Side-chain swaps in a nanobody against a Thermococcus methyltransferase

The target is a class I SAM-dependent methyltransferase from Thermococcus: MRKKFQEKHGFEPLDGHFLSVPIPTESADTVITTYAFHHVPDEEKEDAIKEMLRVLKPSGKIVIADVMFESEEEKMRIGEEDGLKEEIEDEYFVTVDKLRKICGKLGLECRFERVNRYVWIAELFTPDRKG

The starting nanobody, numbered sequentially along its chain: QVQLVESGGGLVQAGGSLRLSCAASRRVLDYLDVAWFRQAPGKEREFVAKIDGYDDSTTYGDSVKGRFTISRDKGKNTVYLQMDSLKPEDTAVYYCAARLIGKRGLSPERFAYWGQGTQVTVSS

Modelled complex:
Amino acid sequence: MRKKFQEKHGFEPLDGHFLSVPIPTESADTVITTYAFHHVPDEEKEDAIKEMLRVLKPSGKIVIADVMFESEEEKMRIGEEDGLKEEIEDEYFVTVDKLRKICGKLGLECRFERVNRYVWIAELFTPDRKG
Amino acid sequence: QVQLVESGGGLVQAGGSLRLSCAASRRVLDYLDVAWFRQAPGKEREFVAKIDGYDDSTTYGDSVKGRFTISRDKGKNTVYLQMDSLKPEDTAVYYCAARLIGKRGLSPERFAYWGQGTQVTVSS
Repeated sequence: MRKKFQEKHGFEPLDGHFLSVPIPTESADTVITTYAFHHVPDEEKEDAIKEMLRVLKPSGKIVIADVMFESEEEKMRIGEEDGLKEEIEDEYFVTVDKLRKICGKLGLECRFERVNRYVWIAELFTPDRKG
Repeated sequence: QVQLVESGGGLVQAGGSLRLSCAASRRVLDYLDVAWFRQAPGKEREFVAKIDGYDDSTTYGDSVKGRFTISRDKGKNTVYLQMDSLKPEDTAVYYCAARLIGKRGLSPERFAYWGQGTQVTVSS
């Protein structure tokens, strides 16, 4: 998972502060974050994506690999089934449906791959304007 | 809530070996960070080893590096601690602990699920 992404990136994103990345505007080909996005509170996730977009070159993409759930309903169901409810609720794990909403709002395309029961990869990018 | 159960503790001569096992009440260990901690009488819990739930990368405490090996048997919902070249100072209660992947830190409060512990005694 992390190894797979390390083969595709221009640089790996900084740990920690997603709302103020100390990287120049339009300087990166790819922004990759692994197992860190769930630290961003739900109400701040859109702004975190905007900051990653600021750093990104116009033709670049964002890759998010993290524990995710398809929806809040599935998040609750999996937590109950696996006996991990408290641990899942202790963080701000994003849902695929919420990421799709953010992408729609920001004019981004997004693609999702489910790696296993818990891990997803999301790719967010600016639509190709070639007609 | 998931429950963890350790096994494999016992009495062993210095220089000997033991293998501890950690099993879970739900089939979720393959998706968790799993760590071993130990506590000798009168001392605080000490980090021993961790296997990452993401890629099975391992981390060891300085006092056990090179002698202990943590591993995961995927599909069997079990994590092992192979303890070789045991010393009397390895005598402790050994605890299995777990958390969902993506969390950080190696102190005991960073782990959500704990077993009851298994005694390891190394005689000189």

All structures and binding outcomes here are computed, not measured.

1. Problem: How should a variant with nanobody tyrosine 54 to valine and glycine 102 to isoleucine rank against the starting design, our reference? Solution: Above it in predicted binding, so both swaps carry forward. In CDR2, Tyr54 lay against target Met1 and Tyr35, whereas valine only grazes Tyr35 and Val119. In CDR3, Gly102 made a backbone hydrogen bond to target His38; isoleucine instead packs against Tyr35, His38, Val67, Glu91 and Phe93. Filling this space may help, but neither swap is tested alone.

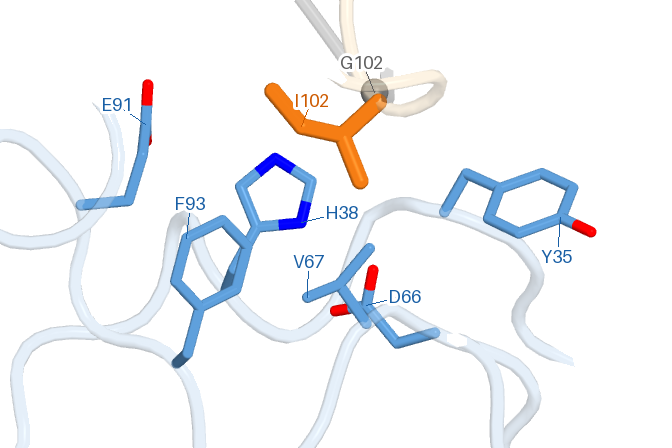
Glycine 102 to isoleucine, with the old residue gray, the new one orange and target residues, including Tyr35, His38, Val67 and Phe93, blue. Each close-up shows one of several predicted models, with close polar atoms joined by dashes; the text goes by what most predictions agree on, which may be fewer bonds.

2. Problem: Should I expect isoleucine 101 to proline, in CDR3, to boost binding? Solution: Yes, a boost is predicted, and this variant becomes the reference. Isoleucine touched target Tyr35, Val67 and Val119, while proline keeps only Val67. Lost contacts do not explain a gain, but proline restricts the backbone and may hold the loop in a suitable shape.

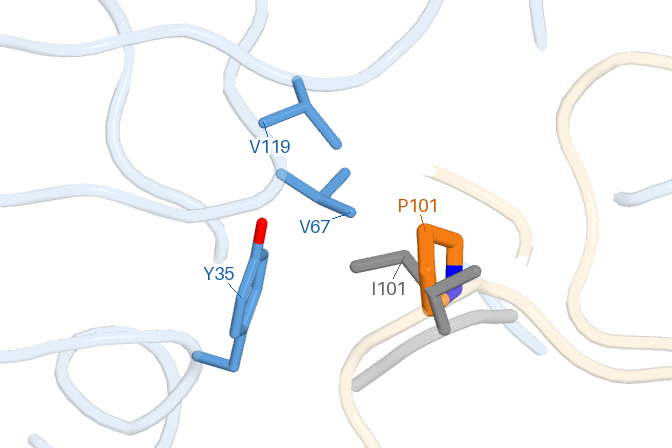
Isoleucine 101 to proline, with target Tyr35, Val67 and Val119.

3. Problem: Is arginine 104 to phenylalanine likely to make the binder stickier? Solution: No, predicted binding is about unchanged, and the reference stands. This CDR3 arginine only brushes target Thr34, and phenylalanine only brushes Thr34 and Tyr35. Neither charge nor ring seems to find a firm partner in this pose.

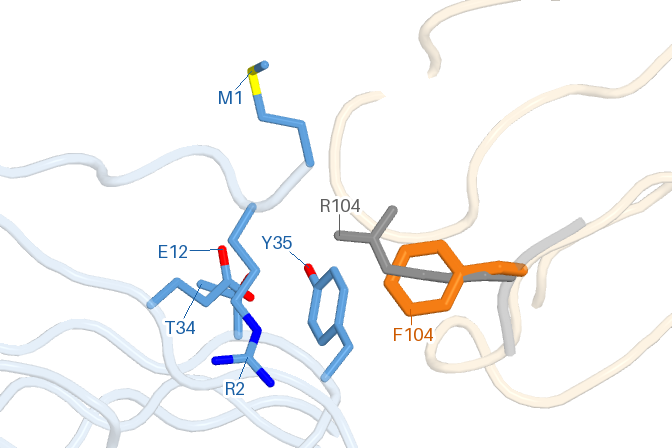
Arginine 104 to phenylalanine, with target residues including Thr34 and Tyr35.

4. Problem: What does arginine 99 to leucine do to binding? Solution: Nothing notable is predicted, so arginine stays. Both side chains at this CDR3 position make only glancing contact with target Glu87. Removing the positive charge apparently costs little because it forms no salt bridge there.

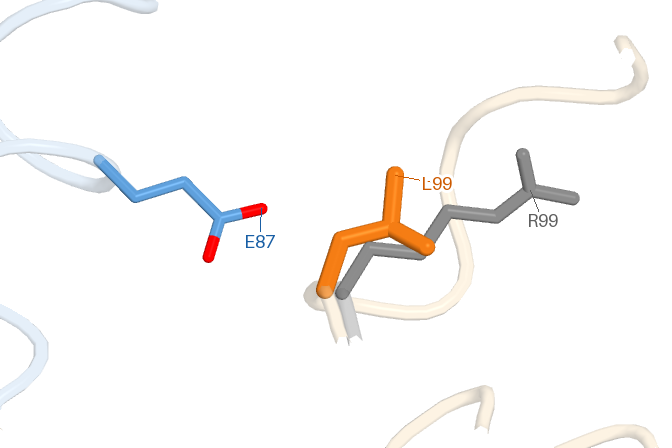
Arginine 99 to leucine, with target Glu87.

5. Problem: True or false: leucine 100 to tryptophan changes binding very little. Solution: False; predicted binding deteriorates sharply, and the swap is dropped. In CDR3, Leu100 nestles among target Val67, Glu87, Phe93 and Tyr118, and its backbone hydrogen-bonds to Glu87. Tryptophan also reaches target Leu84 and Ile88, but both that bond and the one from nanobody Tyr113 to Glu87 disappear. The double ring is probably too bulky for this largely hydrophobic pocket.

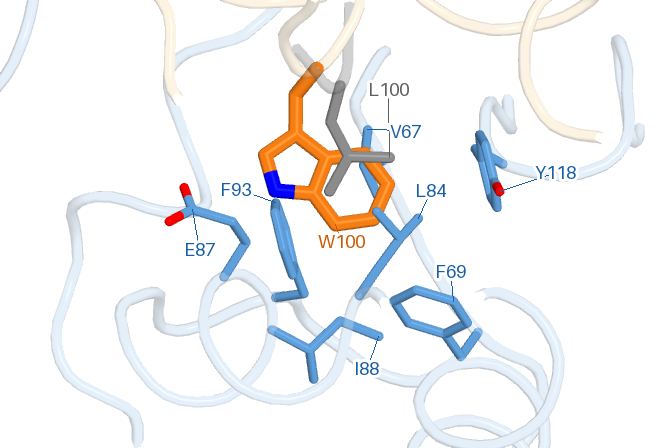
Leucine 100 to tryptophan, with target residues including Val67, Leu84, Glu87, Phe93 and Tyr118.

6. Problem: How does leucine 100 to phenylalanine change affinity? Solution: It is predicted to lower it, though less than tryptophan does, so leucine stays. Phenylalanine likewise adds target Leu84 and Ile88 and loses the backbone bond to Glu87. The penalty grows with ring size, suggesting that fit matters more here than extra hydrophobic surface.

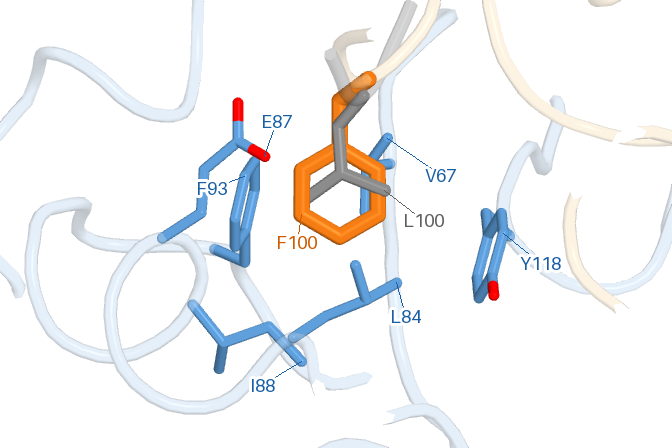
Leucine 100 to phenylalanine, with target Val67, Leu84, Glu87, Ile88, Phe93 and Tyr118.

7. Problem: How should the leucine 32 to phenylalanine variant rank? Solution: Below the reference in predicted binding, and it is set aside. This CDR1 leucine rests on target Tyr118, and the ring adds Leu84. However, nanobody Leu100 loses its backbone bond to target Glu87, and nanobody Ala112 loses contact with the same glutamate. Extra bulk may nudge CDR3 out of place.

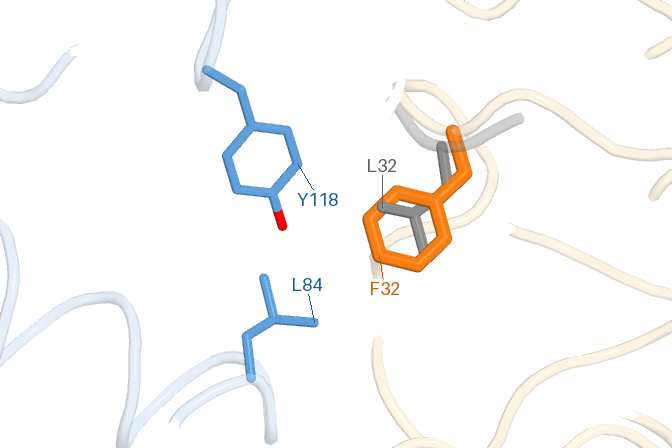
Leucine 32 to phenylalanine, with target Leu84 and Tyr118.

8. Problem: Should I expect arginine 104 to histidine to boost binding? Solution: No, the prediction is essentially unchanged, and arginine is retained. A faint contact with target Thr34 gives way to a faint one with Tyr35. As with phenylalanine, the side chain seems too loosely engaged to matter.

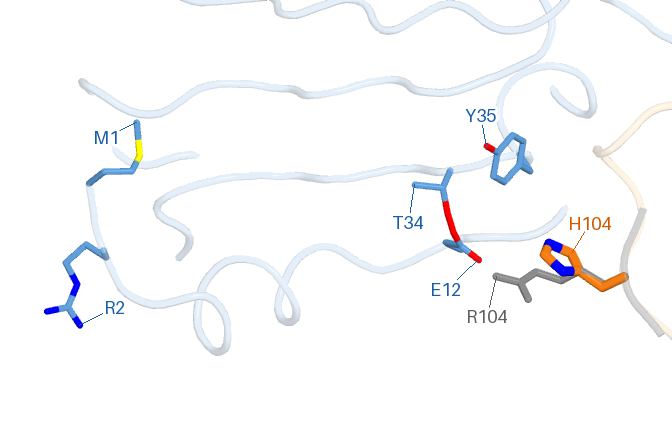
Arginine 104 to histidine, with target residues including Thr34 and Tyr35.

9. Problem: Are leucine 100 to phenylalanine and proline 101 to leucine together likely to make the binder stickier? Solution: No, it is predicted to be far less sticky, and neither is kept. Phe100 adds target Leu84 and Ile88, this time keeping the backbone bond to Glu87. Leu101 extends beyond target Val67 to Tyr118 and Val119. Yet hydrogen bonds vanish between nanobody Val2 and target Gly83, and between nanobody Tyr113 and target Glu87. The drop exceeds that for Phe100 alone, so replacing proline probably adds to the cost.

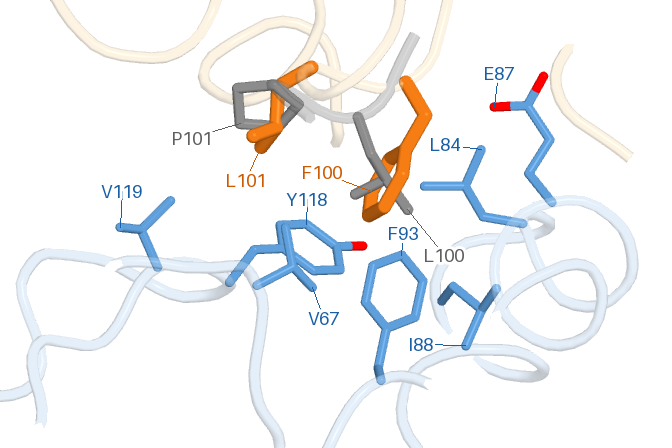
Leucine 100 to phenylalanine and proline 101 to leucine, with target residues including Val67, Glu87, Tyr118 and Val119.

10. Problem: What does alanine 112 to asparagine do to binding? Solution: Predicted binding holds steady, and the reference is unchanged. Both residues at this CDR3 position lean on target Glu87. The amide makes no new hydrogen bond to the target, which may be why it adds nothing.

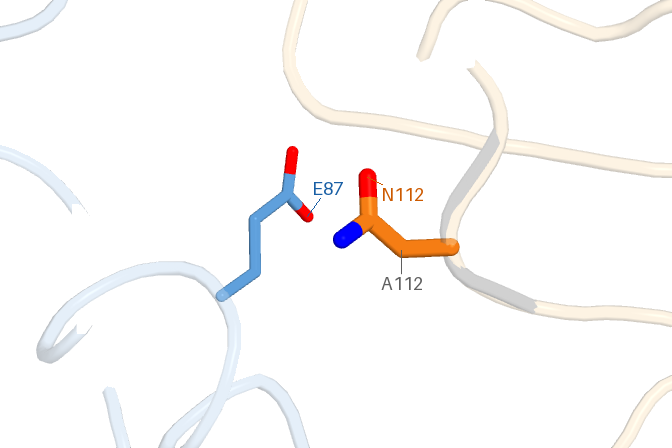
Alanine 112 to asparagine beside target Glu87, with the old binder laid onto the new pose.

11. Problem: True or false: arginine 26 to glycine with leucine 100 to phenylalanine changes binding very little. Solution: False; predicted binding falls steeply, and both are discarded. In CDR1, Arg26 hydrogen-bonded to the backbone of target Glu80 and Glu81 and lay against Asp82, while glycine has no lasting contact. Phe100 again adds target Leu84 and Ile88 and keeps its backbone bond, but nanobody Tyr113 loses its bond to target Glu87. The pair fares worse than Phe100 alone, suggesting that arginine anchors the binder on this acidic stretch.

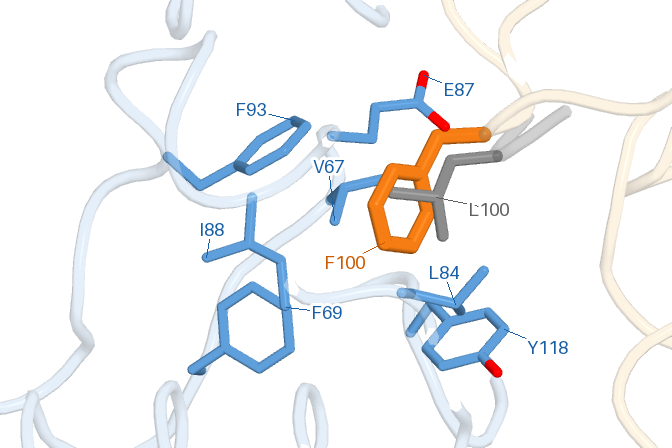
Leucine 100 to phenylalanine, with target residues including Val67, Leu84, Glu87, Phe93 and Tyr118.

12. Problem: How does tyrosine 31 to aspartate with arginine 99 to tyrosine change affinity? Solution: The pair is predicted to lower it and is not adopted. In CDR1, Asp31 keeps tyrosine's contacts with target Asn116, Arg117 and Tyr118 and adds a hydrogen bond to the Arg117 backbone. Tyr99 sits more firmly on target Glu87 than arginine did. These gains do not explain the decline, and neither swap can be singled out.

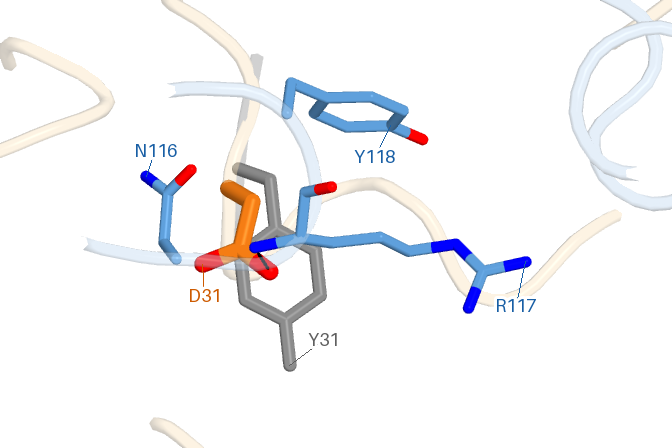
Tyrosine 31 to aspartate, with target Asn116, Arg117 and Tyr118.

13. Problem: How should the valine 28 to threonine variant rank? Solution: Far below the reference in predicted binding, so valine stays. Both residues at this CDR1 position touch target Asp82, and threonine adds a hydrogen bond to Tyr118. The contacts do not account for so large a loss. Possibly, burying a hydroxyl in place of a methyl costs more than the bond repays.

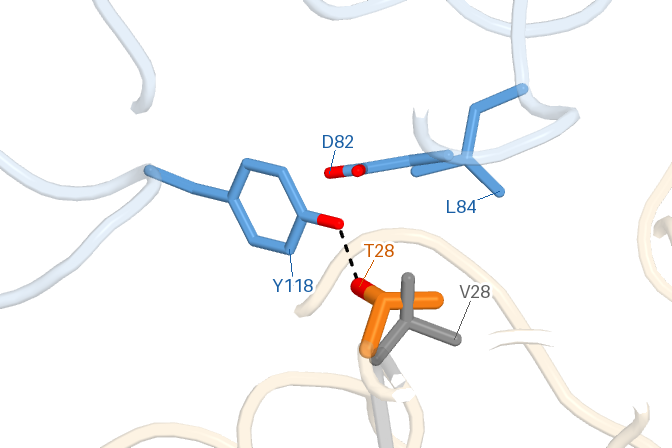
Valine 28 to threonine, with target Asp82, Leu84 and Tyr118.

14. Problem: Should I expect isoleucine 102 to aspartate to boost binding? Solution: Yes, a boost is predicted, and this variant becomes the reference. Isoleucine packed against target His38, Val67, Glu91 and Phe93. Aspartate keeps only His38 of these, but hydrogen-bonds to both His38 and His39. Nanobody Arg104 also gains packing and a hydrogen bond with target His39. A carboxylate accepts hydrogen bonds well from histidines, and these directed bonds appear to outweigh the lost hydrophobic contact.

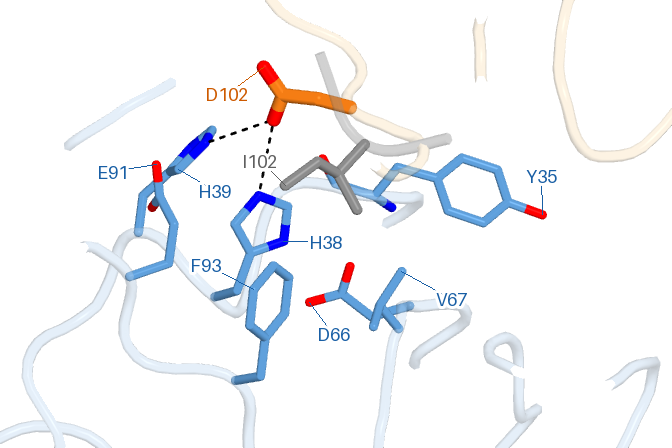
Isoleucine 102 to aspartate, with target residues including His38, His39, Val67 and Phe93.

15. Problem: Are proline 101 to leucine and tyrosine 113 to methionine together likely to make the binder stickier? Solution: No, it is predicted to be less sticky, and the reference stands. Pro101 now touches target Tyr35 and Val67, whereas leucine keeps only Tyr35. In CDR3, Met113 preserves tyrosine's packing on target Leu84 and Glu87 but lacks the hydroxyl that bonded to Glu87. Nanobody Leu100 also loses its backbone bond to that glutamate. Either swap could be responsible.

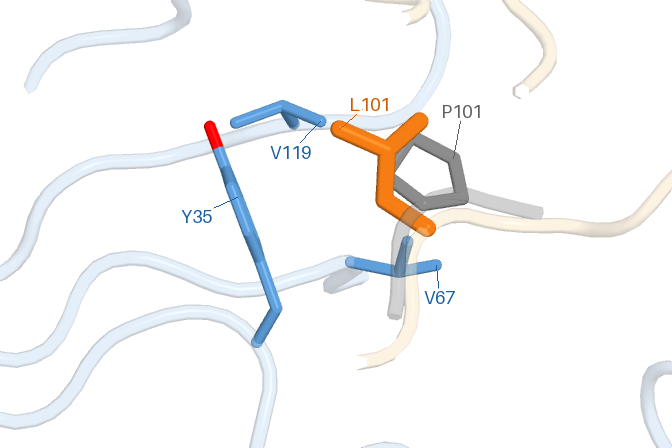
Proline 101 to leucine, with target Tyr35, Val67 and Val119.

The best design is variant 14, which carries tyrosine 54 to valine, isoleucine 101 to proline and glycine 102 to aspartate. It is predicted to bind far better than the start, with a confidently modelled interface. Its sequence is: QVQLVESGGGLVQAGGSLRLSCAASRRVLDYLDVAWFRQAPGKEREFVAKIDGVDDSTTYGDSVKGRFTISRDKGKNTVYLQMDSLKPEDTAVYYCAARLPDKRGLSPERFAYWGQGTQVTVSS

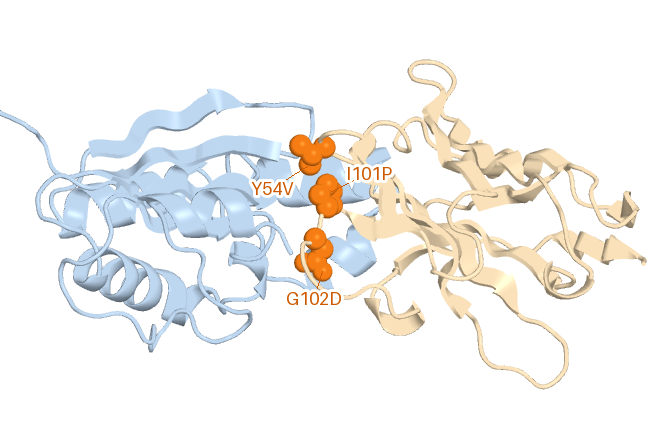
The final complex, with the target pale blue, the binder pale orange and side chains that differ from the start as orange spheres.

Against this target, the predictions favor a CDR3 with leucine at 100 in the pocket around target Val67, Leu84, Phe93 and Tyr118, proline at 101, and aspartate at 102 facing target His38 and His39. They also appear to favor keeping the hydrogen bonds from the nanobody's Leu100 backbone and Tyr113 hydroxyl to target Glu87. In CDR1, they favor valine at 28, leucine at 32 and, on evidence from paired swaps, arginine at 26 against target Glu80 to Asp82 and perhaps tyrosine at 31. Nanobody positions 99, 104 and 112 tolerate the single swaps tried, although 104 is tested only before it engages target His39. The predictions argue against aromatic rings at 100 or 32, a hydroxyl at 28, and assuming that more contacts mean tighter binding.